Interviewer: The target is a UPF0033 domain-containing protein from Microbulbifer, possibly a single domain of it: MTNSSGPATADIPAAGLRADVTVDARRLPCPQPLLLMRRALRQQAAGTVVEVLATDSGSWRDFHSFAQLSGTQLLRAEQRQDHYCYWLRASE

The starting binder is a 115-residue nanobody: QLQLVESGGGLVQAGGSMRLSCAASRNVINYDIGWHRQAPGKQRELVAKITATSIDYADSVKGRFTISRDNTKNTVYLQMNSLKVEDTAVYYCAAYNPPFLVYYWGQGTQVTVSS

Predicted structure:
Amino acid sequence: MTNSSGPATADIPAAGLRADVTVDARRLPCPQPLLLMRRALRQQAAGTVVEVLATDSGSWRDFHSFAQLSGTQLLRAEQRQDHYCYWLRASE
Amino acid sequence: QLQLVESGGGLVQAGGSMRLSCAASRNVINYDIGWHRQAPGKQRELVAKITATSIDYADSVKGRFTISRDNTKNTVYLQMNSLKVEDTAVYYCAAYNPPFLVYYWGQGTQVTVSS
């Protein structure tokens, strides 16, 4: 757990996927990460990749359920050491 | 939505100077604007930030780098002086919208400092 080519505490952690927009919802309780993500996603052109950072573990269920129910493409979800990271693609 | 385009990067000798520009597609007076950099194998780090009330720099660049903005041109600048090889990185402009906790990223511009 000590692979640290840079500190894990950088302002924005290293991206697992390239993102055009980042929503930093760390330290916010559910459902705030989902709500902020939905607002950001609605403001983007189709195809835009939105990255969301969250720490509340309830975000995992919220994001997967939202993607499945809404049809929104959840490109990747990762559980990292100290946060969760989600990448979603904006649609029409 | 908001788009950012960086320019001004390139190759420069150590000790030299370079100015980066970040052109925004619309007015960014109410955004916090920052320059970040990512060296190979490292995480992206904040280098300089300008807000409505403050300017902040990473310790590694204080006294050498200056951030400024021209709101009439929707452009933010990073003047980099006394460049060192360790300043080599891709530099990204970011605009942060505080009410919504959203960062918009530019594509990045390469800065390479040779010895």

Where does it sit?

Designer: Its CDR3 loop and the adjoining framework run along the target strand from Val21 to Asp24, pairing backbone to backbone. Nearby, the target presents a helix carrying Arg39 and an N-terminal loop carrying Ile12. Numbering is sequential along each chain, with no antibody scheme. All structures and outcomes here are computed predictions, not assay measurements.

Interviewer: Binder Tyr103, in CDR3, rests against target Ile12 and shares a backbone hydrogen bond with Thr22. Does Tyr103His impair binding?

Designer: Yes, predicted binding is severely impaired. Histidine keeps both contacts, so they alone don't explain it. Its smaller, more polar ring may cover Ile12 less well.

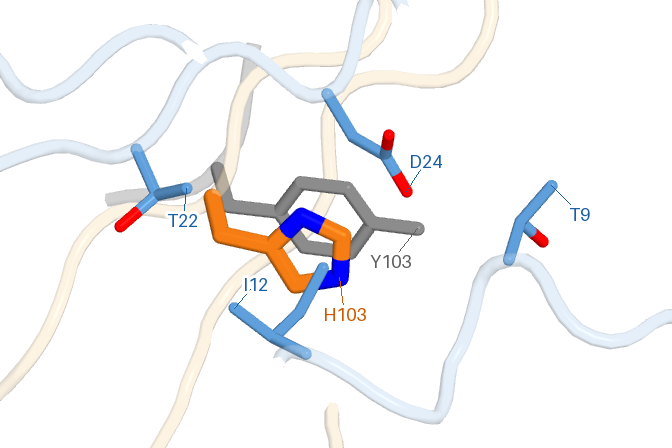
Tyr103His, with the old side chain gray, the new one orange, and target Thr9, Ile12, Thr22 and Asp24 blue. These views use one predicted model apiece and draw its polar contacts as dashes; a bond that most other predictions lack is treated as absent in the text.

Interviewer: At the same position, choose one label for Tyr103Asp: beneficial, detrimental or neutral.

Designer: Detrimental, by a large predicted margin. The binder cannot be placed reliably. A short, charged side chain is plausibly a poor partner for the target's hydrophobic Ile12.

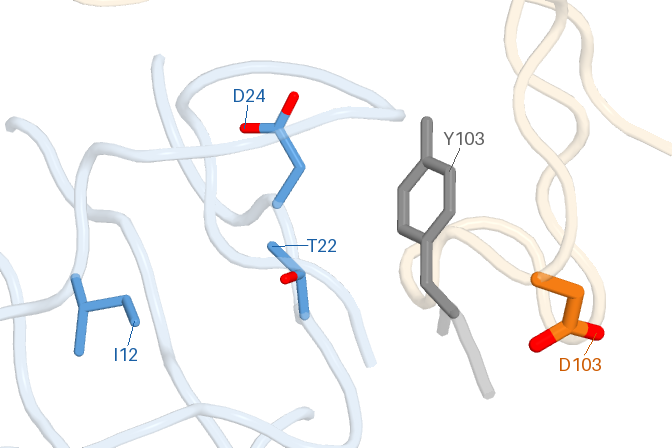
Tyr103Asp with target Ile12, Thr22 and Asp24.

Interviewer: Its CDR3 neighbor Tyr104 leans on target Val21. What's the verdict on Tyr104Phe?

Designer: Neutral, with predicted binding about unchanged, so the parent, our best design so far, stays. Phenylalanine also meets Val21, suggesting the hydroxyl is dispensable.

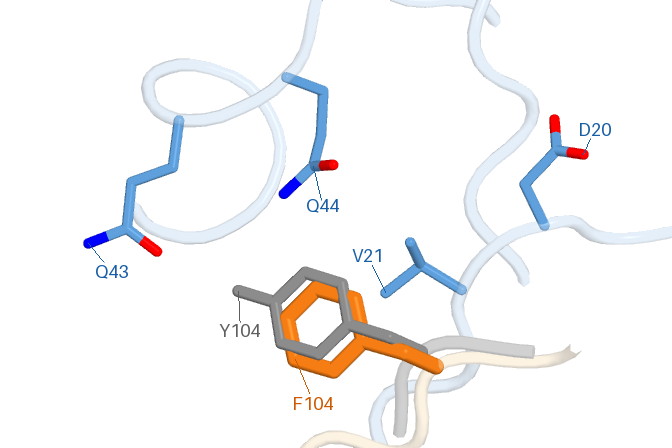
Tyr104Phe with target Asp20, Val21, Gln43 and Gln44.

Interviewer: This round pairs Ala58Tyr in CDR2 with Phe100Leu in CDR3. Ala58 has no stable contact, while Phe100 lies against target Arg39. I need a binder at least as good as the parent. Does this clear that bar?

Designer: Yes, it is predicted to surpass it, and becomes the parent. Tyr58 has no stable contact in this model, Leu100 only grazes target Leu36 and Arg39, and binder Tyr104 loosens from Val21. These contacts don't explain the gain, and neither substitution can take sole credit.

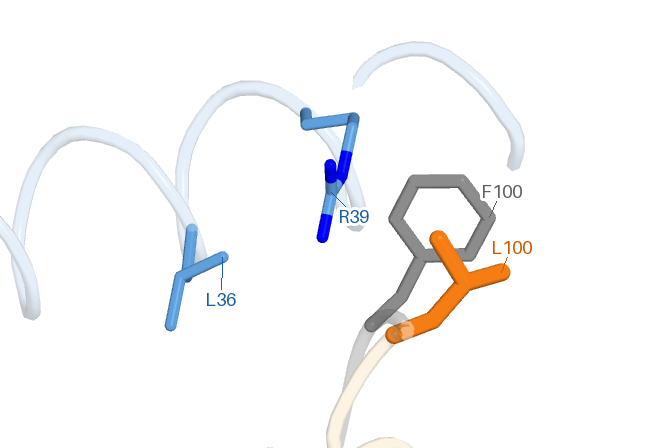
Phe100Leu with target Leu36 and Arg39.

Interviewer: Binder Tyr104 now just brushes target Asp20 and Val21. What's the verdict on Tyr104Glu?

Designer: Unfavorable, with much weaker predicted binding. Glutamate brushes the same residues, but its negative charge may repel Asp20, and it lacks the ring that tyrosine and phenylalanine offer Val21.

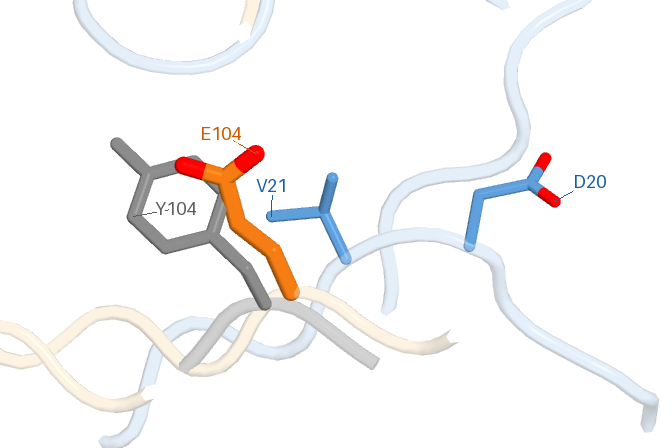
Tyr104Glu with target Asp20 and Val21.

Interviewer: Binder Leu100 lightly touches target Leu36 and Arg39. Sort Leu100Tyr into a bin: stronger binder, weaker binder or no change.

Designer: No real change is predicted, and leucine stays. Tyrosine both lies against Arg39 and hydrogen-bonds to it. That bond may merely replace one with water.

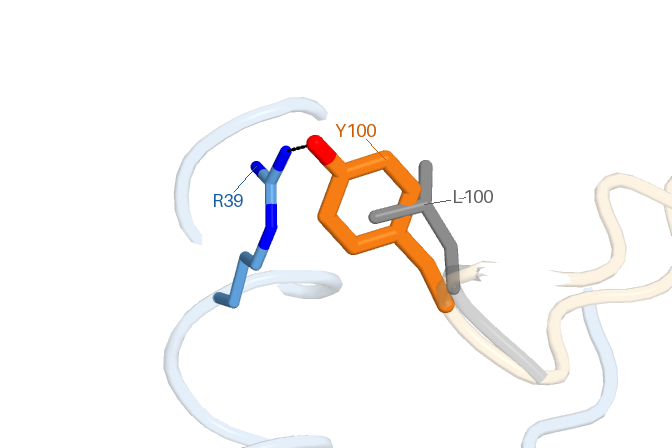
Leu100Tyr with target Arg39.

Interviewer: In CDR3, Val102 skims target Val21, Thr22 and Val23, while Tyr103 meets Thr22 through packing and a backbone bond. Does Val102Gln with Tyr103Ala impair binding?

Designer: Yes, modelled binding is greatly impaired, and no dependable pose emerges. Losing the ring at 103 fits the earlier losses there, but a polar glutamine beside two target valines could also contribute.

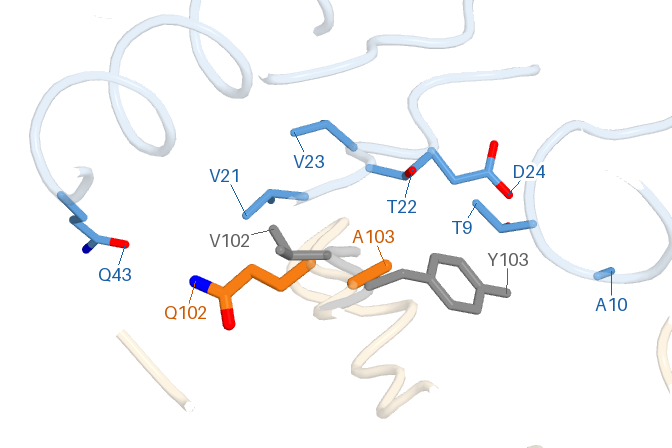
Val102Gln and Tyr103Ala laid onto the earlier design's pose, with target Thr9, Ala10, Val21 to Asp24 and Gln43.

Interviewer: Back to binder Leu100, at the edge of target Leu36 and Arg39. Is Leu100Glu beneficial, detrimental or neutral?

Designer: Neutral in the prediction, so the parent stands. Glutamate grazes Leu36 and forms no salt bridge with Arg39. The binder shifts, bringing its Tyr103 against target Pro7 and its Tyr104 against Val21. Position 100 appears tolerant of quite different chemistries.

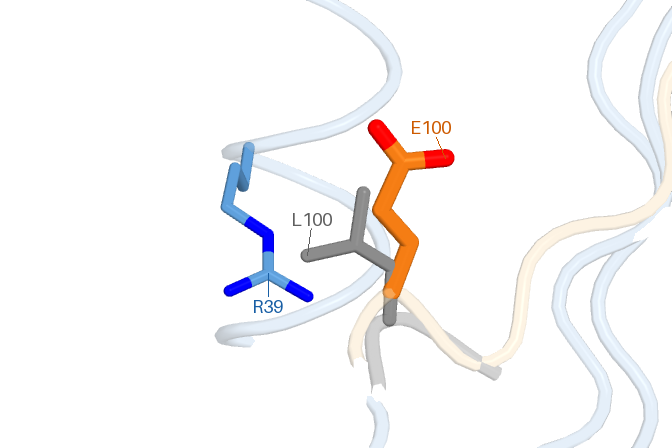
Leu100Glu with target Arg39.

Interviewer: Pro98, in CDR3, makes no lasting target contact. Is Pro98Lys likely to gain or lose affinity?

Designer: It is predicted to gain affinity, and is carried forward. Lysine makes no lasting contact either, but the pose moves, settling binder Leu100 on target Arg39 and binder Tyr104 on Val21. Removing proline's backbone constraint may let the loop sit better.

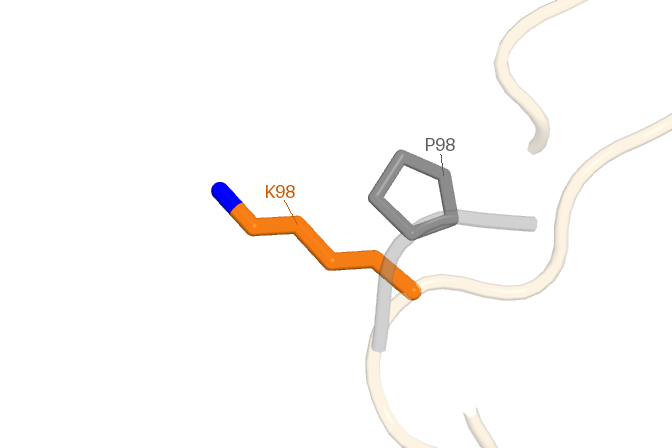
Pro98Lys, with no target residue close enough to be drawn.

Interviewer: Binder Val102 still only skims target Val21, Thr22 and Val23. Does Val102Leu at least match the parent?

Designer: Yes, it surpasses it in predicted binding and becomes the new parent. Leucine nestles against Val21 and Val23, probably because its extra carbon extends its reach into this hydrophobic patch. The pose also shifts: framework His36 hydrogen-bonds to the backbone of target Ala10, and framework Gln43 meets target Asp11 and Pro13, although binder Trp105 loses its packing against Asp20.

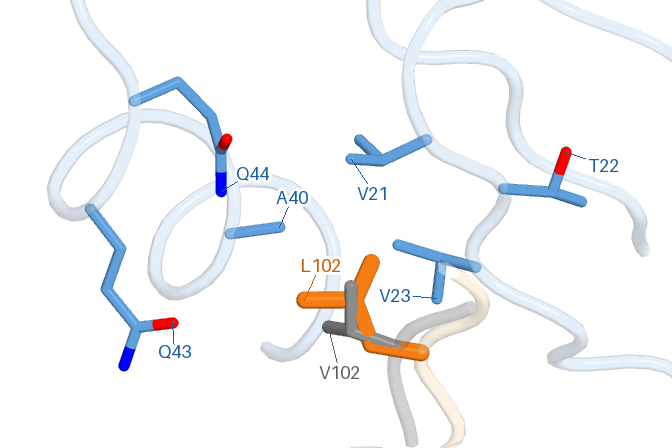
Val102Leu, with the old binder laid onto the new pose, beside target Val21 to Val23, Ala40, Gln43 and Gln44.

Interviewer: In this parent's CDR2, Asp56 has no stable contact, but Tyr58 lies against target Ser4 and Ser5. What's the verdict on Asp56Thr with Tyr58Leu?

Designer: Unfavorable, with far weaker computed binding. Neither new residue holds on to the target. Binder His36 and Gln43 lose their contacts with the N-terminal loop, though Trp105 regains packing on target Asp20. The tyrosine ring may help steady that loop, but the two substitutions aren't separated.

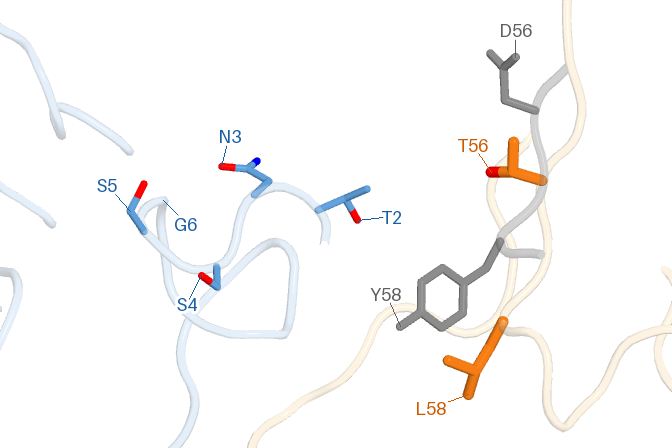
Asp56Thr and Tyr58Leu with target Thr2 to Gly6.

Interviewer: Binder Leu102 sits against target Val21 and Val23. Which bin takes Leu102Tyr: stronger, weaker or no change?

Designer: A much weaker binder, by prediction. Tyrosine keeps both valines, reaches target Ala40 and hydrogen-bonds to target Gln43, while binder Tyr103 adds packing on Thr22. However, framework His36 and Leu46 both lose target Ala10. The ring may be too bulky, gaining local contacts at the expense of the wider fit.

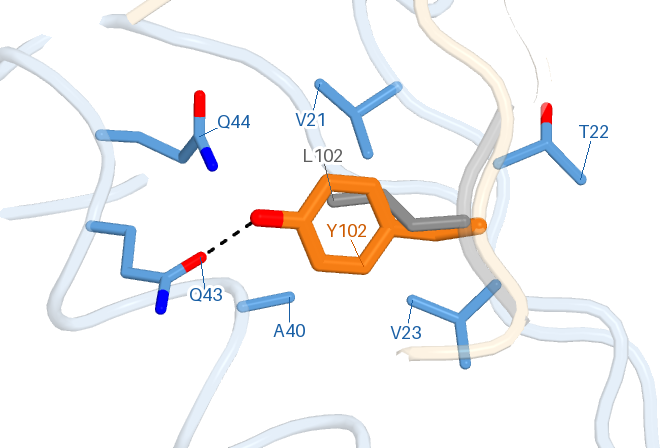
Leu102Tyr with target Val21 to Val23, Ala40, Gln43 and Gln44.

Interviewer: The parent's Tyr103 touches target Ile12 and bonds to the Thr22 backbone. Does Tyr103Ser impair binding?

Designer: Yes, predicted binding drops sharply. Serine keeps the backbone bond but loses Ile12. The pose shifts, and framework His36, Gln43 and Arg44 lose contacts with target Ala10, Pro13 and Ile12, respectively. Backbone pairing seems insufficient without the large ring to support the target's loop.

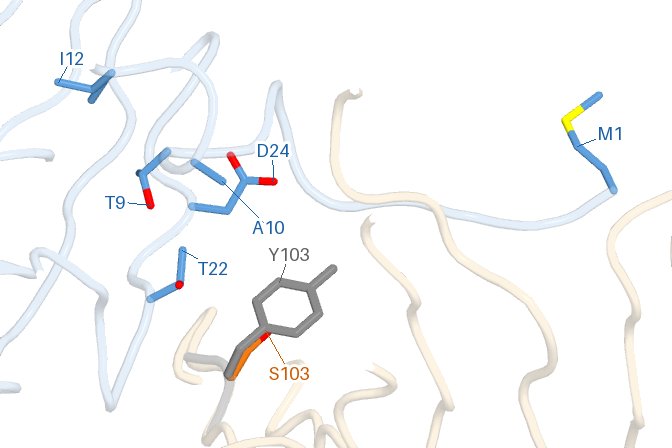
Tyr103Ser with target Thr9, Ala10, Ile12, Thr22 and Asp24.

Interviewer: In CDR3, Leu100 rests on target Arg39, and Leu101 pairs with the backbone of Asp24. Choose a label for Leu100Tyr with Leu101Asn.

Designer: Detrimental, and heavily so in the prediction. Tyr100 keeps Arg39. Asn101 keeps the pairing, adds a hydrogen bond to the Asp24 backbone and touches target Leu36, yet binder His36 and Gln43 lose their loop contacts. Since Leu100Tyr is neutral on an earlier parent, suspicion falls on the polar asparagine, though it isn't tested alone.

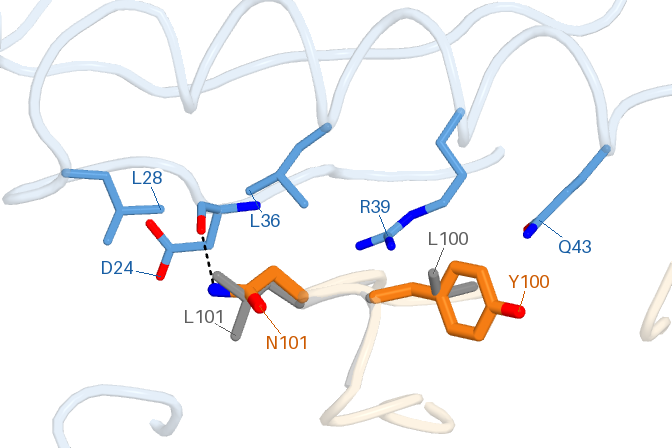
Leu100Tyr and Leu101Asn with target Asp24, Leu28, Leu36, Arg39 and Gln43.

Interviewer: Return to binder Leu102, against target Val21 and Val23. Is Leu102Gly likely to gain or lose affinity?

Designer: It is expected to lose affinity. Glycine only skims target Thr22 and Val23. Binder His36 loses its bond to Ala10, although binder Leu100 picks up Ala40. With no side chain at 102, the valine patch is presumably left uncovered.

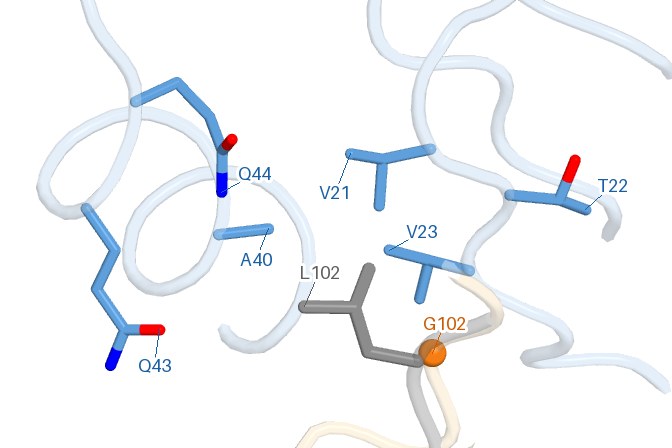
Leu102Gly with target Val21 to Val23, Ala40, Gln43 and Gln44.

Interviewer: Binder Tyr58 contacts target Ser4 and Ser5, and binder Leu101 pairs with Asp24. Does Tyr58Ala with Leu101Gly clear the parent's bar?

Designer: No, it is predicted to fall far short. Ala58 has no stable contact, and Gly101 loses the backbone bond, merely brushing target Thr22 to Asp24. Binder Leu46 and Leu100 let go of Ala10 and Arg39, while binder Gln107 gains Arg18. Glycine's flexibility may loosen the strand pairing, but the missing ring at 58 could matter too.

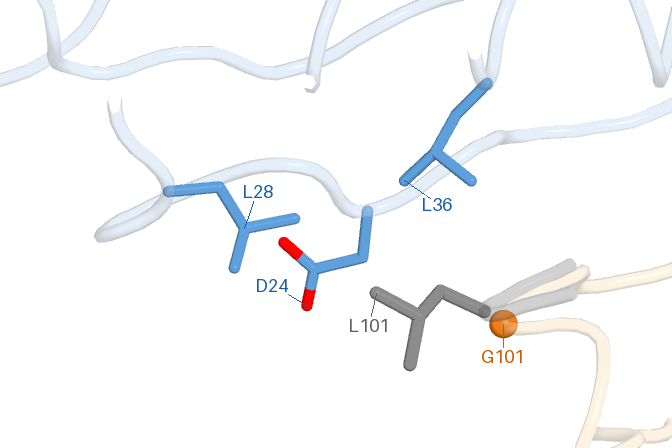
Leu101Gly with target Asp24, Leu28 and Leu36.

Interviewer: Lys49, in CDR2, has no consistent target contact. What's the verdict on Lys49Phe?

Designer: Unfavorable, with much weaker modelled binding. Phenylalanine reaches target Pro7, but framework His36, Gln43 and Arg44 lose contacts with target Ala10, Asp11 and Ile12. The new ring may displace the N-terminal loop from the framework.

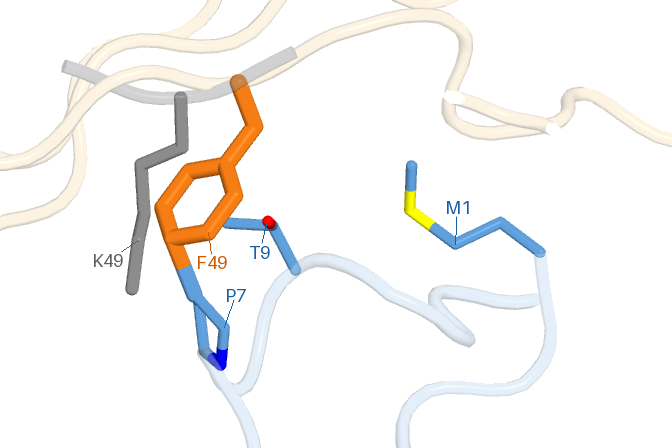
Lys49Phe with target Met1, Pro7 and Thr9.

Interviewer: Which design ranks highest overall?

Designer: The one carrying Ala58Tyr, Pro98Lys, Phe100Leu and Val102Leu. It is predicted to bind far better than the start, with a confidently modelled interface. Its sequence is: QLQLVESGGGLVQAGGSMRLSCAASRNVINYDIGWHRQAPGKQRELVAKITATSIDYYDSVKGRFTISRDNTKNTVYLQMNSLKVEDTAVYYCAAYNKPLLLYYWGQGTQVTVSS

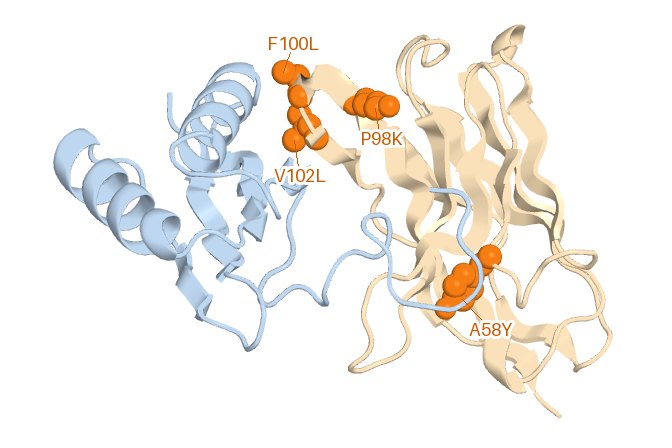
The whole final complex, with the target pale blue, the binder pale orange and side chains that differ from the start as orange spheres.

Interviewer: What does this target want from a binder?

Designer: The predictions favor backbone pairing from binder Leu101, Tyr103 and Trp105 to target Asp24, Thr22 and Asp20, supported by well-sized side chains. Binder position 102 does best with leucine on Val21 and Val23, ahead of valine, glycine or bulky tyrosine. Position 103 favors tyrosine against Ile12, and 104 accepts tyrosine or phenylalanine beside Val21. Position 100 is permissive, and lysine beats proline at 98.

They also favor holding the target's N-terminal loop against binder His36, Gln43, Arg44, Leu46 and Tyr58. They argue against smaller polar residues at 103, glutamate at 104, phenylalanine at 49 and, less certainly, glycine or asparagine at 101. An added local contact is a poor trade when that loop loses its hold.